Scientist: The target is a GNAT family acetyltransferase from the Terrabacteria group, possibly a single domain: MFLFFNHFDTIAGHPLTLKIIEKNPGDQQAIPFYYYNILLSGSDQPIGKISLRVGHNFHSYYNGNIGYEIDLAHRGHHYAAAACQMLFPLAKAHGMEYLDITCDEDNIASYKTLERLGVELLEICTPPQSYCYWNETIQPHRIYRLKLQ

The starting design is a 90-residue minibinder: MKLVKEIKVPKEEAVEIGKEALEEALEDYGLEVIMDEALEGLEEYVEIAIEEDVPAFVPVEDEEDPDRFVSIFFTVEGDSVVIEFWVNAN

Structure prediction before any mutation:
Amino acid sequence: MFLFFNHFDTIAGHPLTLKIIEKNPGDQQAIPFYYYNILLSGSDQPIGKISLRVGHNFHSYYNGNIGYEIDLAHRGHHYAAAACQMLFPLAKAHGMEYLDITCDEDNIASYKTLERLGVELLEICTPPQSYCYWNETIQPHRIYRLKLQ
Amino acid sequence: MKLVKEIKVPKEEAVEIGKEALEEALEDYGLEVIMDEALEGLEEYVEIAIEEDVPAFVPVEDEEDPDRFVSIFFTVEGDSVVIEFWVNAN
């Protein structure tokens, strides 16, 4: 049984606040995850969303531990990098020693955001057919790893 | 970036000891240019973390070189707060 930490339901910060939307225990293929709204601090209007998948398995290597989306009007302010960092203590509280982070091979904006955090590129590959989100049009992924120490 | 300092202090001492630790970390990594902003952010958000009993996060970067920064994390643990300083510099 996976135990979620409720004291991370709100993560305060500047300029962002994260507020929990969902805590999902996953299934045989999807590992447990936390799902948050990203808000500008002092506002109740979301500007994006971010998730943390807790743990590592065959599928999380290709899917990543962090997924995020910043609304178009709010891009260009390093908010994705800030939101990722806000989840580091939660990941560490679950005993994670590293985060795998993926993007499509040609997503230059996404991996430039990640480089700010000091990630290591592990490989560029097309996920195999046994990957749970594989489909006929799947693009190569850039797979990065960030050590949490 | 890397974790350069972690402290666990009583809530009532968190601002004073946190500022001292932050000054040391910034001086050790040549980030004095962001000292005033970082100290202000630490004081504001450690108090928010304690008062609201939530984790908190403050990033402060060098405007002339945004890849040089400190990230400060606050986690409340009972009567104490844990403050982590993560630095990316040089």
């Amino acid at each position: 049984m996976f135990l979620f930490f409720n004291h991370f339901d709100t993560i305060a910060g500047h300029p962002l606040t994260l507020k929990i939307i969902e805590k999902n225990p996953g299934d045989q293929q999807a590992i447990p995850f936390y799902y948050y709204n990203i808000l500008l601090s002092g506002s109740d209007q979301p500007i994006g969303k971010i998730s943390l998948r807790v743990g590592h398995n065959f599928h999380s290597y290709y899917n990543g531990n962090i997924g995020y989306e910043i609304d178009l009007a709010h891009r260009g302010h390093h908010y994705a990098a800030a939101a990722c960092q806000m989840l580091f203590p939660l990941a560490k509280a679950h005993g994670m020693e590293y985060l795998d982070i993926t993007c499509d091979e040609d997503n230059i904006a996404s991996y430039k955001t990640l480089e700010r955090l000091g990630v290591e590129l592990l490989e560029i590959c097309t996920p195999p057919q046994s990957y749970c989100y594989w489909n006929e049009t799947i693009q190569p992924h850039r797979i990065y790893r960030l050590k949490l120490q | 970036m890397k974790l350069v300092k972690e402290i666990k202090v009583p809530k009532e001492e968190a601002v004073e000891i946190g500022k001292e630790a932050l000054e040391e970390a910034l001086e050790d990594y040549g980030l004095e240019v962001i000292m005033d902003e970082a100290l202000e952010g630490l004081e504001e958000y450690v108090e928010i973390a304690i008062e609201e009993d939530v984790p908190a996060f403050v990033p402060v970067e060098d405007e002339e070189d945004p890849d040089r920064f400190v990230s400060i994390f606050f986690t409340v643990e009972g009567d104490s707060v844990v403050i982590e300083f993560w630095v990316n510099a040089n």

Where do they meet?

Colleague: The structures and binding effects here are all computed, so they are presumably sensible estimates, not measurements. Binder Pro55 and Phe57 form backbone hydrogen bonds with the target strand carrying Ala12 and His14. Binder strands 3 and 4 face a helical surface bearing target Gln85, Phe88, Pro89 and Lys92, while binder Glu61 and Pro66 reach target Arg116. Each candidate is made from, and compared with, the best design so far, called the parent sequence.

Scientist: What happens with M1Q, P55D and F73W together?

Colleague: That candidate ranks far worse. In the parent sequence, binder Met1 and Phe73 lie against target Gln85 and Phe88, and binder Pro55 against target His7 and Phe8. The edited binder cannot be placed reliably, and no single edit can be blamed.

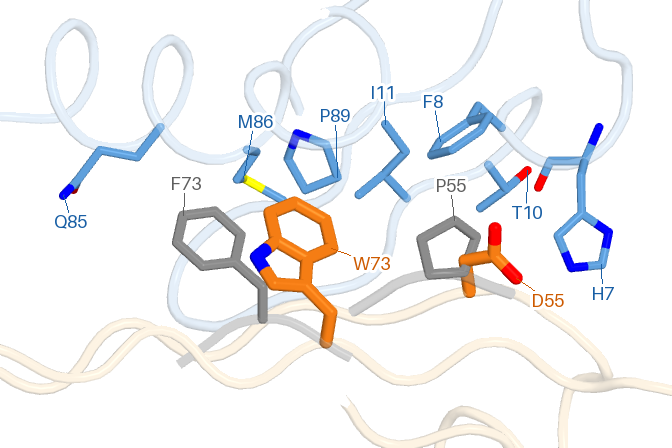
P55D and F73W near target His7, Phe8, Gln85 and Pro89, with old side chains gray, new ones orange and target residues blue. Only one of the repeated predictions is pictured each time, with dashes for its possible hydrogen bonds; the text follows the consensus of the predictions, so the two can differ.

Scientist: And P66D, in a binder loop?

Colleague: The ranking is about level. Both proline and aspartate hydrogen-bond to target Arg116 through their backbone, which probably makes the side chain less important.

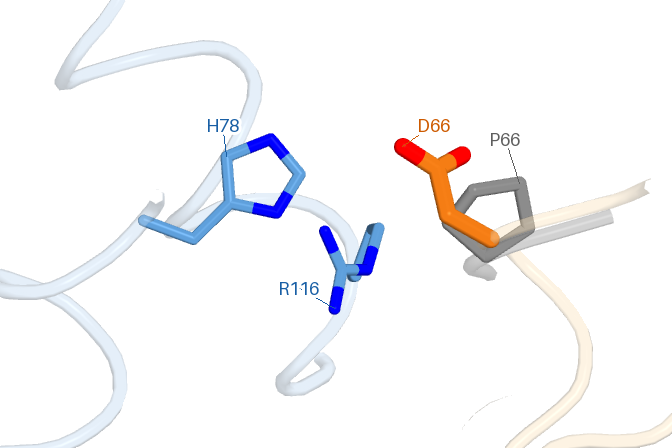
P66D beside target His78 and Arg116.

Scientist: What about K2F, I48E and E61D?

Colleague: They bring a large predicted loss. Binder position 2 gives up a faint contact with target Gln149, binder position 48 still grazes target Ala12, and binder Asp61 keeps the salt bridge to target Arg116. These small changes do not explain the drop.

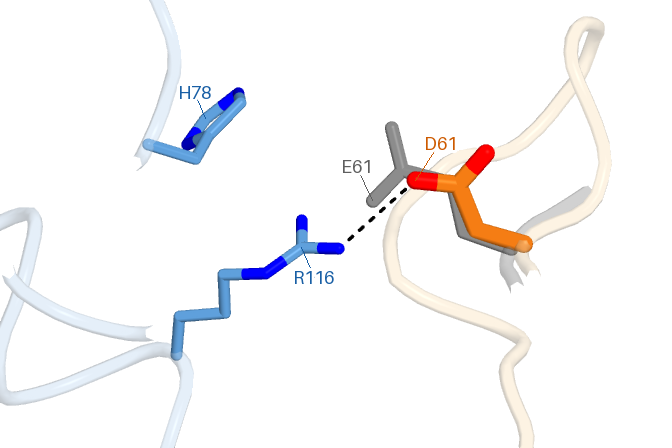
E61D with target His78 and Arg116.

Scientist: How does F57L fare, on binder strand 2?

Colleague: It ranks far worse. Leucine preserves the backbone bonds and the contacts with target Gln85 and Met86, but no longer reaches target Ala82. A new salt bridge from binder Asp67 to target Arg116 does not compensate. The larger, flat ring presumably fills the space between the target's strand and helix better.

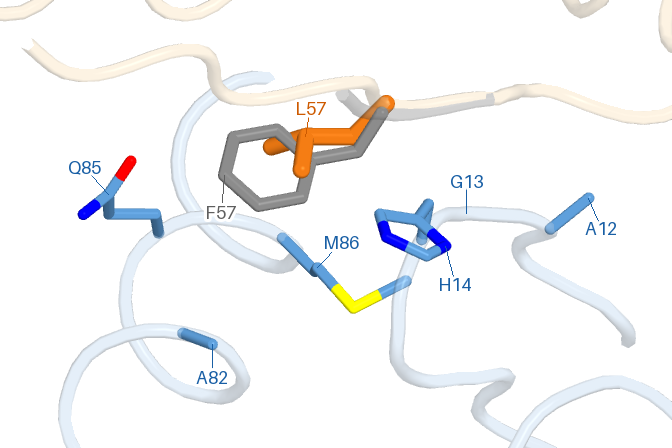
F57L among target Ala12, His14, Ala82, Gln85 and Met86.

Scientist: And N88D, on binder strand 4?

Colleague: This is a predicted loss. The edit adds a negative charge, but neither side chain touches the target consistently, so the contacts offer no explanation.

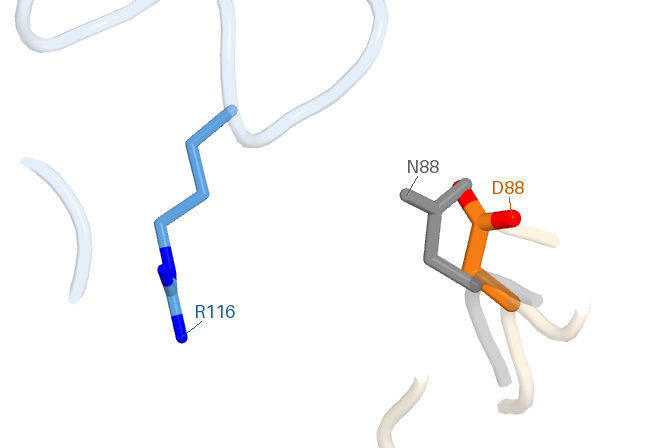
N88D shown with target Arg116.

Scientist: What does S71L do on binder strand 3?

Colleague: It ranks worse. Serine's hydrogen bond to target Gln85 gives way to simple packing, while binder Met1 loses contact with that glutamine and binder Phe57 with target Ala82. A small hydroxyl seems to suit the amide, whereas leucine may crowd its neighbours.

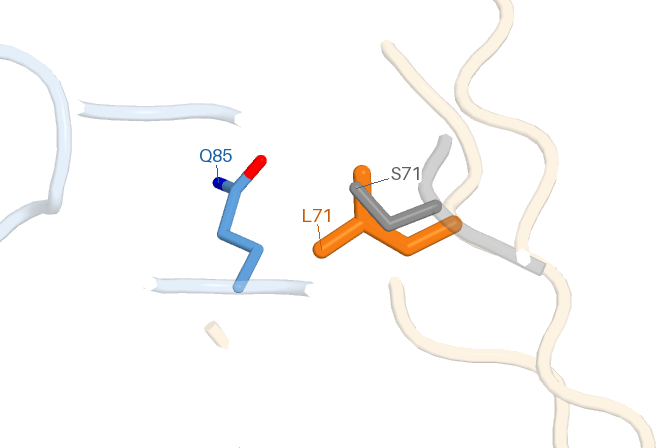
S71L next to target Gln85.

Scientist: What about P55Y, in the loop before binder strand 2?

Colleague: The predicted loss is large. Tyrosine retains the backbone bond to target Ala12 but gives up proline's contacts with target His7 and Phe8, and binder Val54 separates from target Thr10. Proline's compact, rigid ring probably fits this corner better.

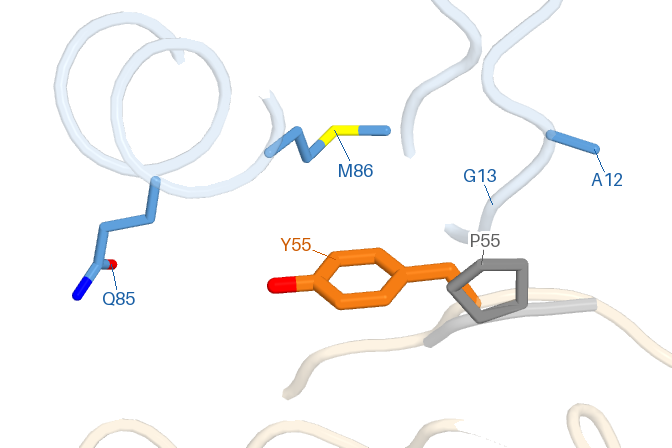
P55Y near target Ala12, Gly13, Gln85 and Met86, with the old binder laid onto the new pose.

Scientist: And E84M, on binder strand 4?

Colleague: It ranks better and becomes the parent sequence. A salt bridge to target Lys92 is replaced by packing against target Pro89 and Lys92. Binder Met1 also gains contact with target Leu117, and binder Trp86 with target Phe88. Covering the proline ring and lysine's hydrocarbon stem may be worth more than the charge pair.

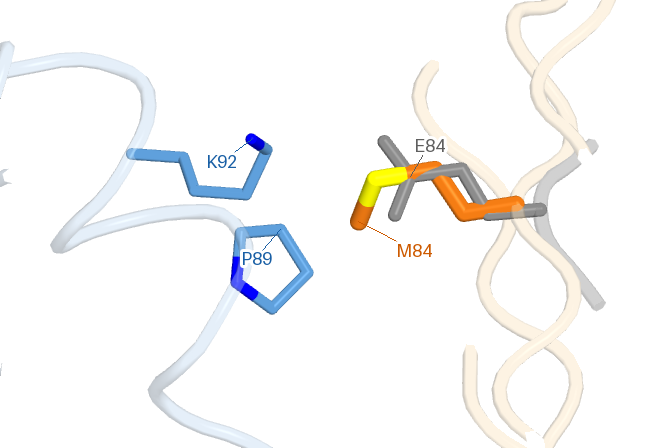
E84M beside target Pro89 and Lys92.

Scientist: What comes of V54R, P55K and F57Q?

Colleague: A large predicted loss. The original binder side chains rest against target residues including Phe8, Thr10 and Met86, and the candidate has no dependable placement. Charged and polar groups probably suit this patch poorly, though their separate effects are unknown.

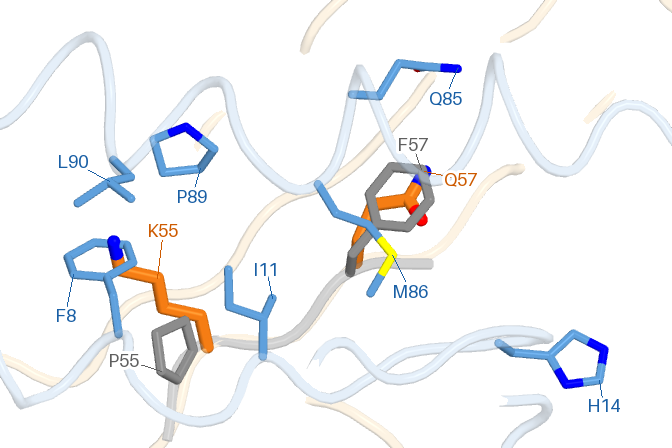
F57Q and P55K laid onto the earlier design's pose, near target Phe8, Ile11, His14 and Met86.

Scientist: How about the loop edit D67S?

Colleague: It ranks about the same, so it is not kept. Binder Asp67 has a salt bridge to target Arg116 in the current parent sequence, and serine makes no lasting contact. That bridge apparently contributes little.

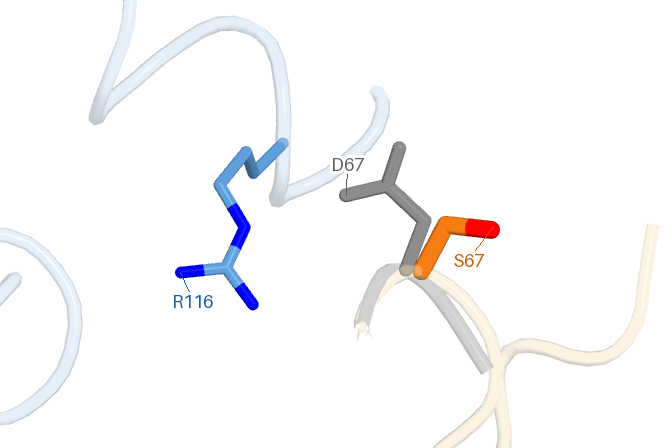
D67S near target Arg116.

Scientist: And M1Q, P66E and W86Y?

Colleague: Together they rank far worse. Binder Gln1 hydrogen-bonds to target Gln85, and binder Glu66 to target His78. However, binder positions 1, 73 and 86 all lose their packing against target Phe88, position 1 loses its backbone bond to target Leu117, and binder Met84 leaves target Lys92. The new polar bonds seem a poor trade.

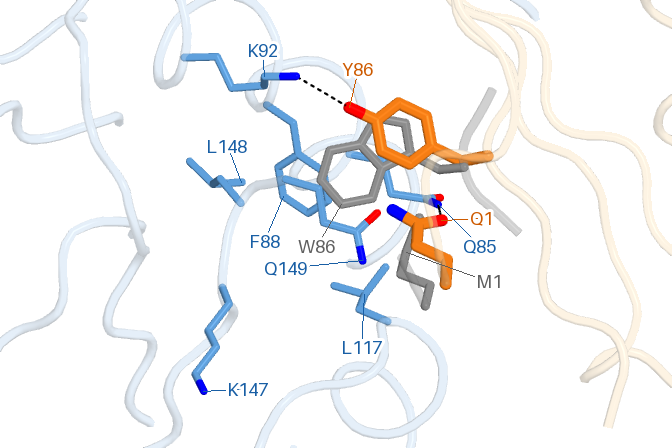
M1Q and W86Y around target Gln85, Phe88, Lys92, Leu117 and Gln149.

Scientist: What about P55L, F57H and F69Y?

Colleague: This candidate also ranks far worse. It alters both binder residues whose backbones pair with the target strand, plus binder Phe69, which only brushes target Gln85 and Arg116. Its position on the target is too uncertain to describe new contacts.

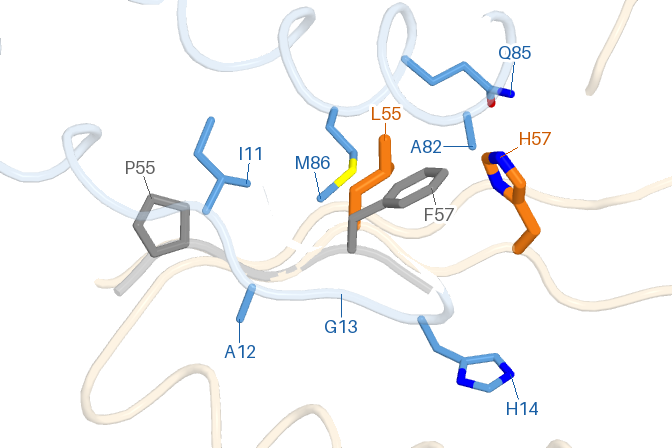
P55L and F57H laid onto the earlier design's pose, by target Ala12, His14, Ala82 and Met86.

Scientist: How do M1V, P59L and F73N fare?

Colleague: They give a predicted gain, and all three join the parent sequence. Binder Val1 keeps the backbone bond and packing with target Leu117, though not the contacts with target Gln85 and Phe88. On strand 2, binder Leu59 adds a backbone bond to target His14 and leans on target Pro15. Binder Asn73 gives up target Phe88 but hydrogen-bonds to the backbone of target Gln85. Proline lacks a backbone NH, so replacing it plausibly extends the strand pairing, but no edit is isolated here.

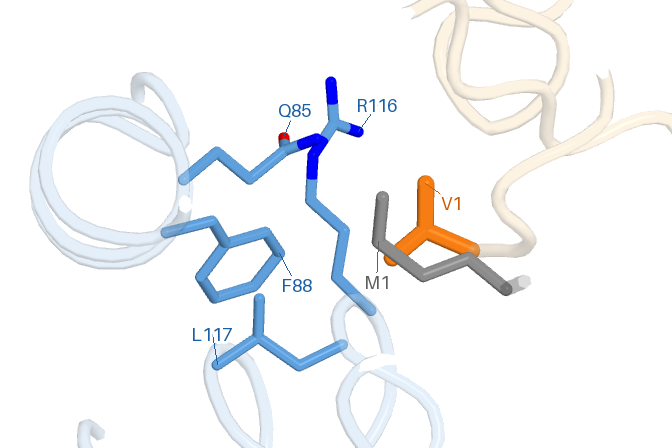
M1V near target Gln85, Phe88, Arg116 and Leu117.

Scientist: What about E61D, D67Y and W86L?

Colleague: There is no real change in rank, and the parent sequence stays. Binder Asp61 loses target His78 and Arg116, and binder Tyr67 swaps a salt bridge for packing against target Arg116 and Leu117. Binder Leu86 still meets target Phe88. New salt bridges, including binder Asp65 to target Arg116, may offset the losses.

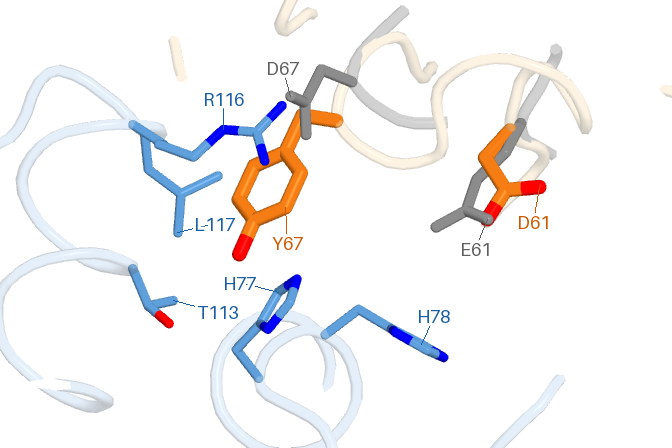
D67Y and E61D with target His78, Arg116 and Leu117.

Scientist: And L59E, E61F and F69V?

Colleague: They roughly tie with the parent sequence and are not kept. Binder Phe61 has no stable contact, and binder Val69 only skims target Arg116. Binder Glu59 keeps the backbone bond to target His14 and takes over the salt bridge to the arginine, which may compensate.

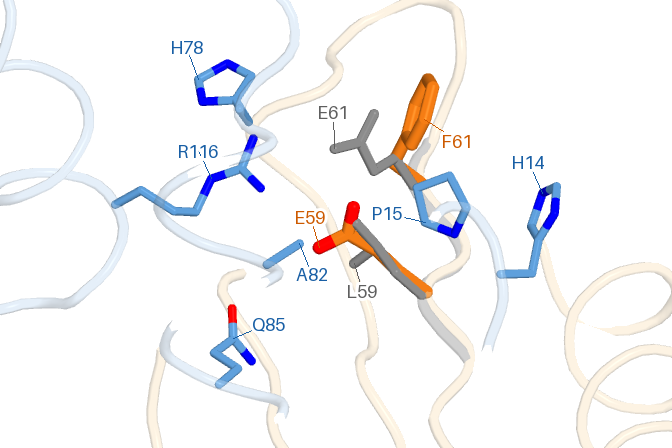
L59E and E61F near target His14, Pro15, His78 and Arg116.

Scientist: What do Y45T, V54M and F57Y do?

Colleague: The ranking hardly moves, so none carries forward. On binder helix 2, threonine loses tyrosine's contacts with target Gly13 and His14. Binder Met54 settles against target Thr10 and Ala12, and binder Tyr57 keeps phenylalanine's contacts while adding a hydrogen bond to target Gln85. The effects may cancel.

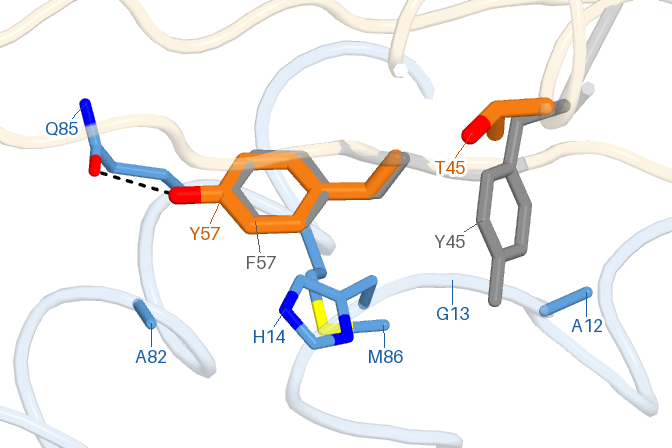
F57Y and Y45T around target Gly13, His14, Ala82 and Gln85.

Scientist: And F57Y with L59F and W86F?

Colleague: That combination ranks worse. All three positions keep their contacts, and binder Tyr57 again bonds to target Gln85. Elsewhere, binder Val58 loses target His14 and binder Glu61 its hydrogen bond to target His78. Binder strand 2 may sit less well, but the responsible edit is unclear.

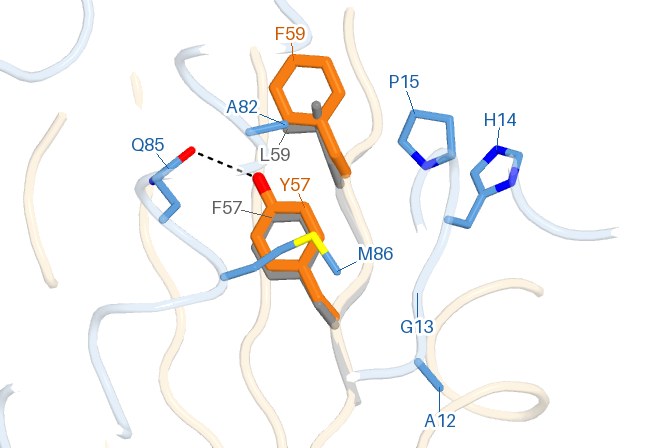
F57Y and L59F beside target His14, Pro15, Ala82 and Gln85.

Scientist: What does E61D do alone?

Colleague: It leaves the rank essentially unchanged and is not kept. The shorter acid loses the hydrogen bond to target His78 and the salt bridge to target Arg116, suggesting that both are dispensable in this parent sequence.

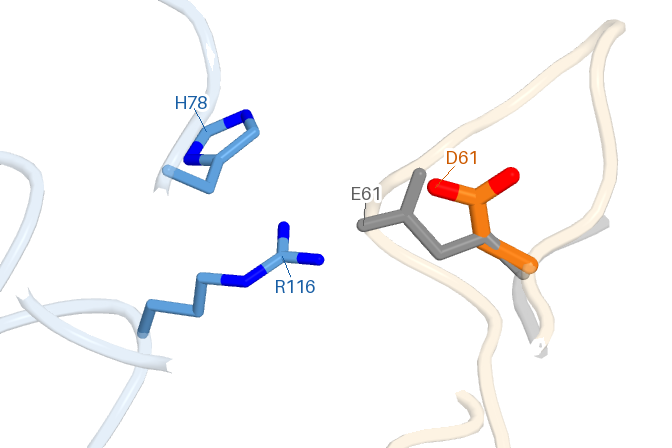
E61D alongside target His78 and Arg116.

Scientist: How about V1W, F69N and M84Y?

Colleague: The result is a predicted loss. Binder Trp1 spreads over target Ala81, Gln85 and Leu117 but lacks valine's backbone bond, while binder Tyr84 covers target Pro89 as well as Lys92. Binder positions 61, 66 and 69 lose their interactions with target Arg116. The extra packing apparently cannot repay those combined losses.

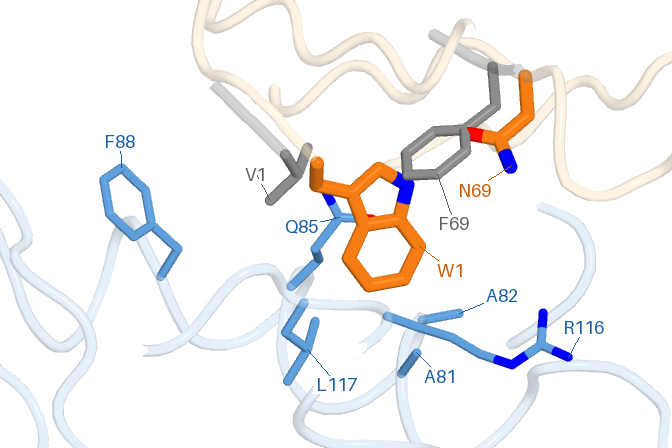
V1W and F69N near target Ala81, Gln85, Arg116 and Leu117.

Scientist: Which design ranks best overall?

Colleague: The one carrying M1V, P59L, F73N and E84M, which ranks far better than the start and has a confidently predicted interface: VKLVKEIKVPKEEAVEIGKEALEEALEDYGLEVIMDEALEGLEEYVEIAIEEDVPAFVLVEDEEDPDRFVSINFTVEGDSVVIMFWVNAN

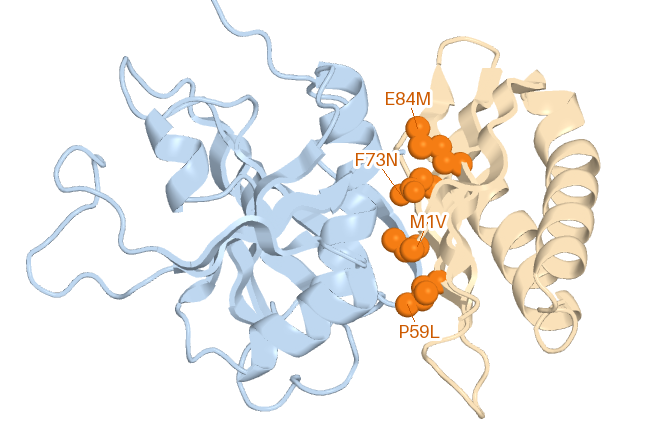
The whole final complex, with the target pale blue, the binder pale orange and side chains that differ from the start as orange spheres.

Scientist: So what does this target want from a binder?

Colleague: The predictions favor backbone pairing with target Ala12 and His14 through binder positions 55, 57 and 59. They prefer proline at 55 and phenylalanine at 57, where the ring reaches target Ala82, Gln85 and Met86. Tyrosine may also serve at 57, though it appears only alongside other edits. At 59, several side chains support the backbone bond that proline lacks.

Along the target's helical surface, they favor binder Ser71 for hydrogen bonding to target Gln85, and methionine over glutamate at binder position 84, against target Lys92. Binder Val1, Leu59 and Asn73 are supported as a group. Individual salt bridges to target Arg116 look optional.

They disfavor a bulky residue at binder position 55, leucine at 57 or 71, making the 54, 55 and 57 patch polar, and combinations that break the backbone bond to target Leu117.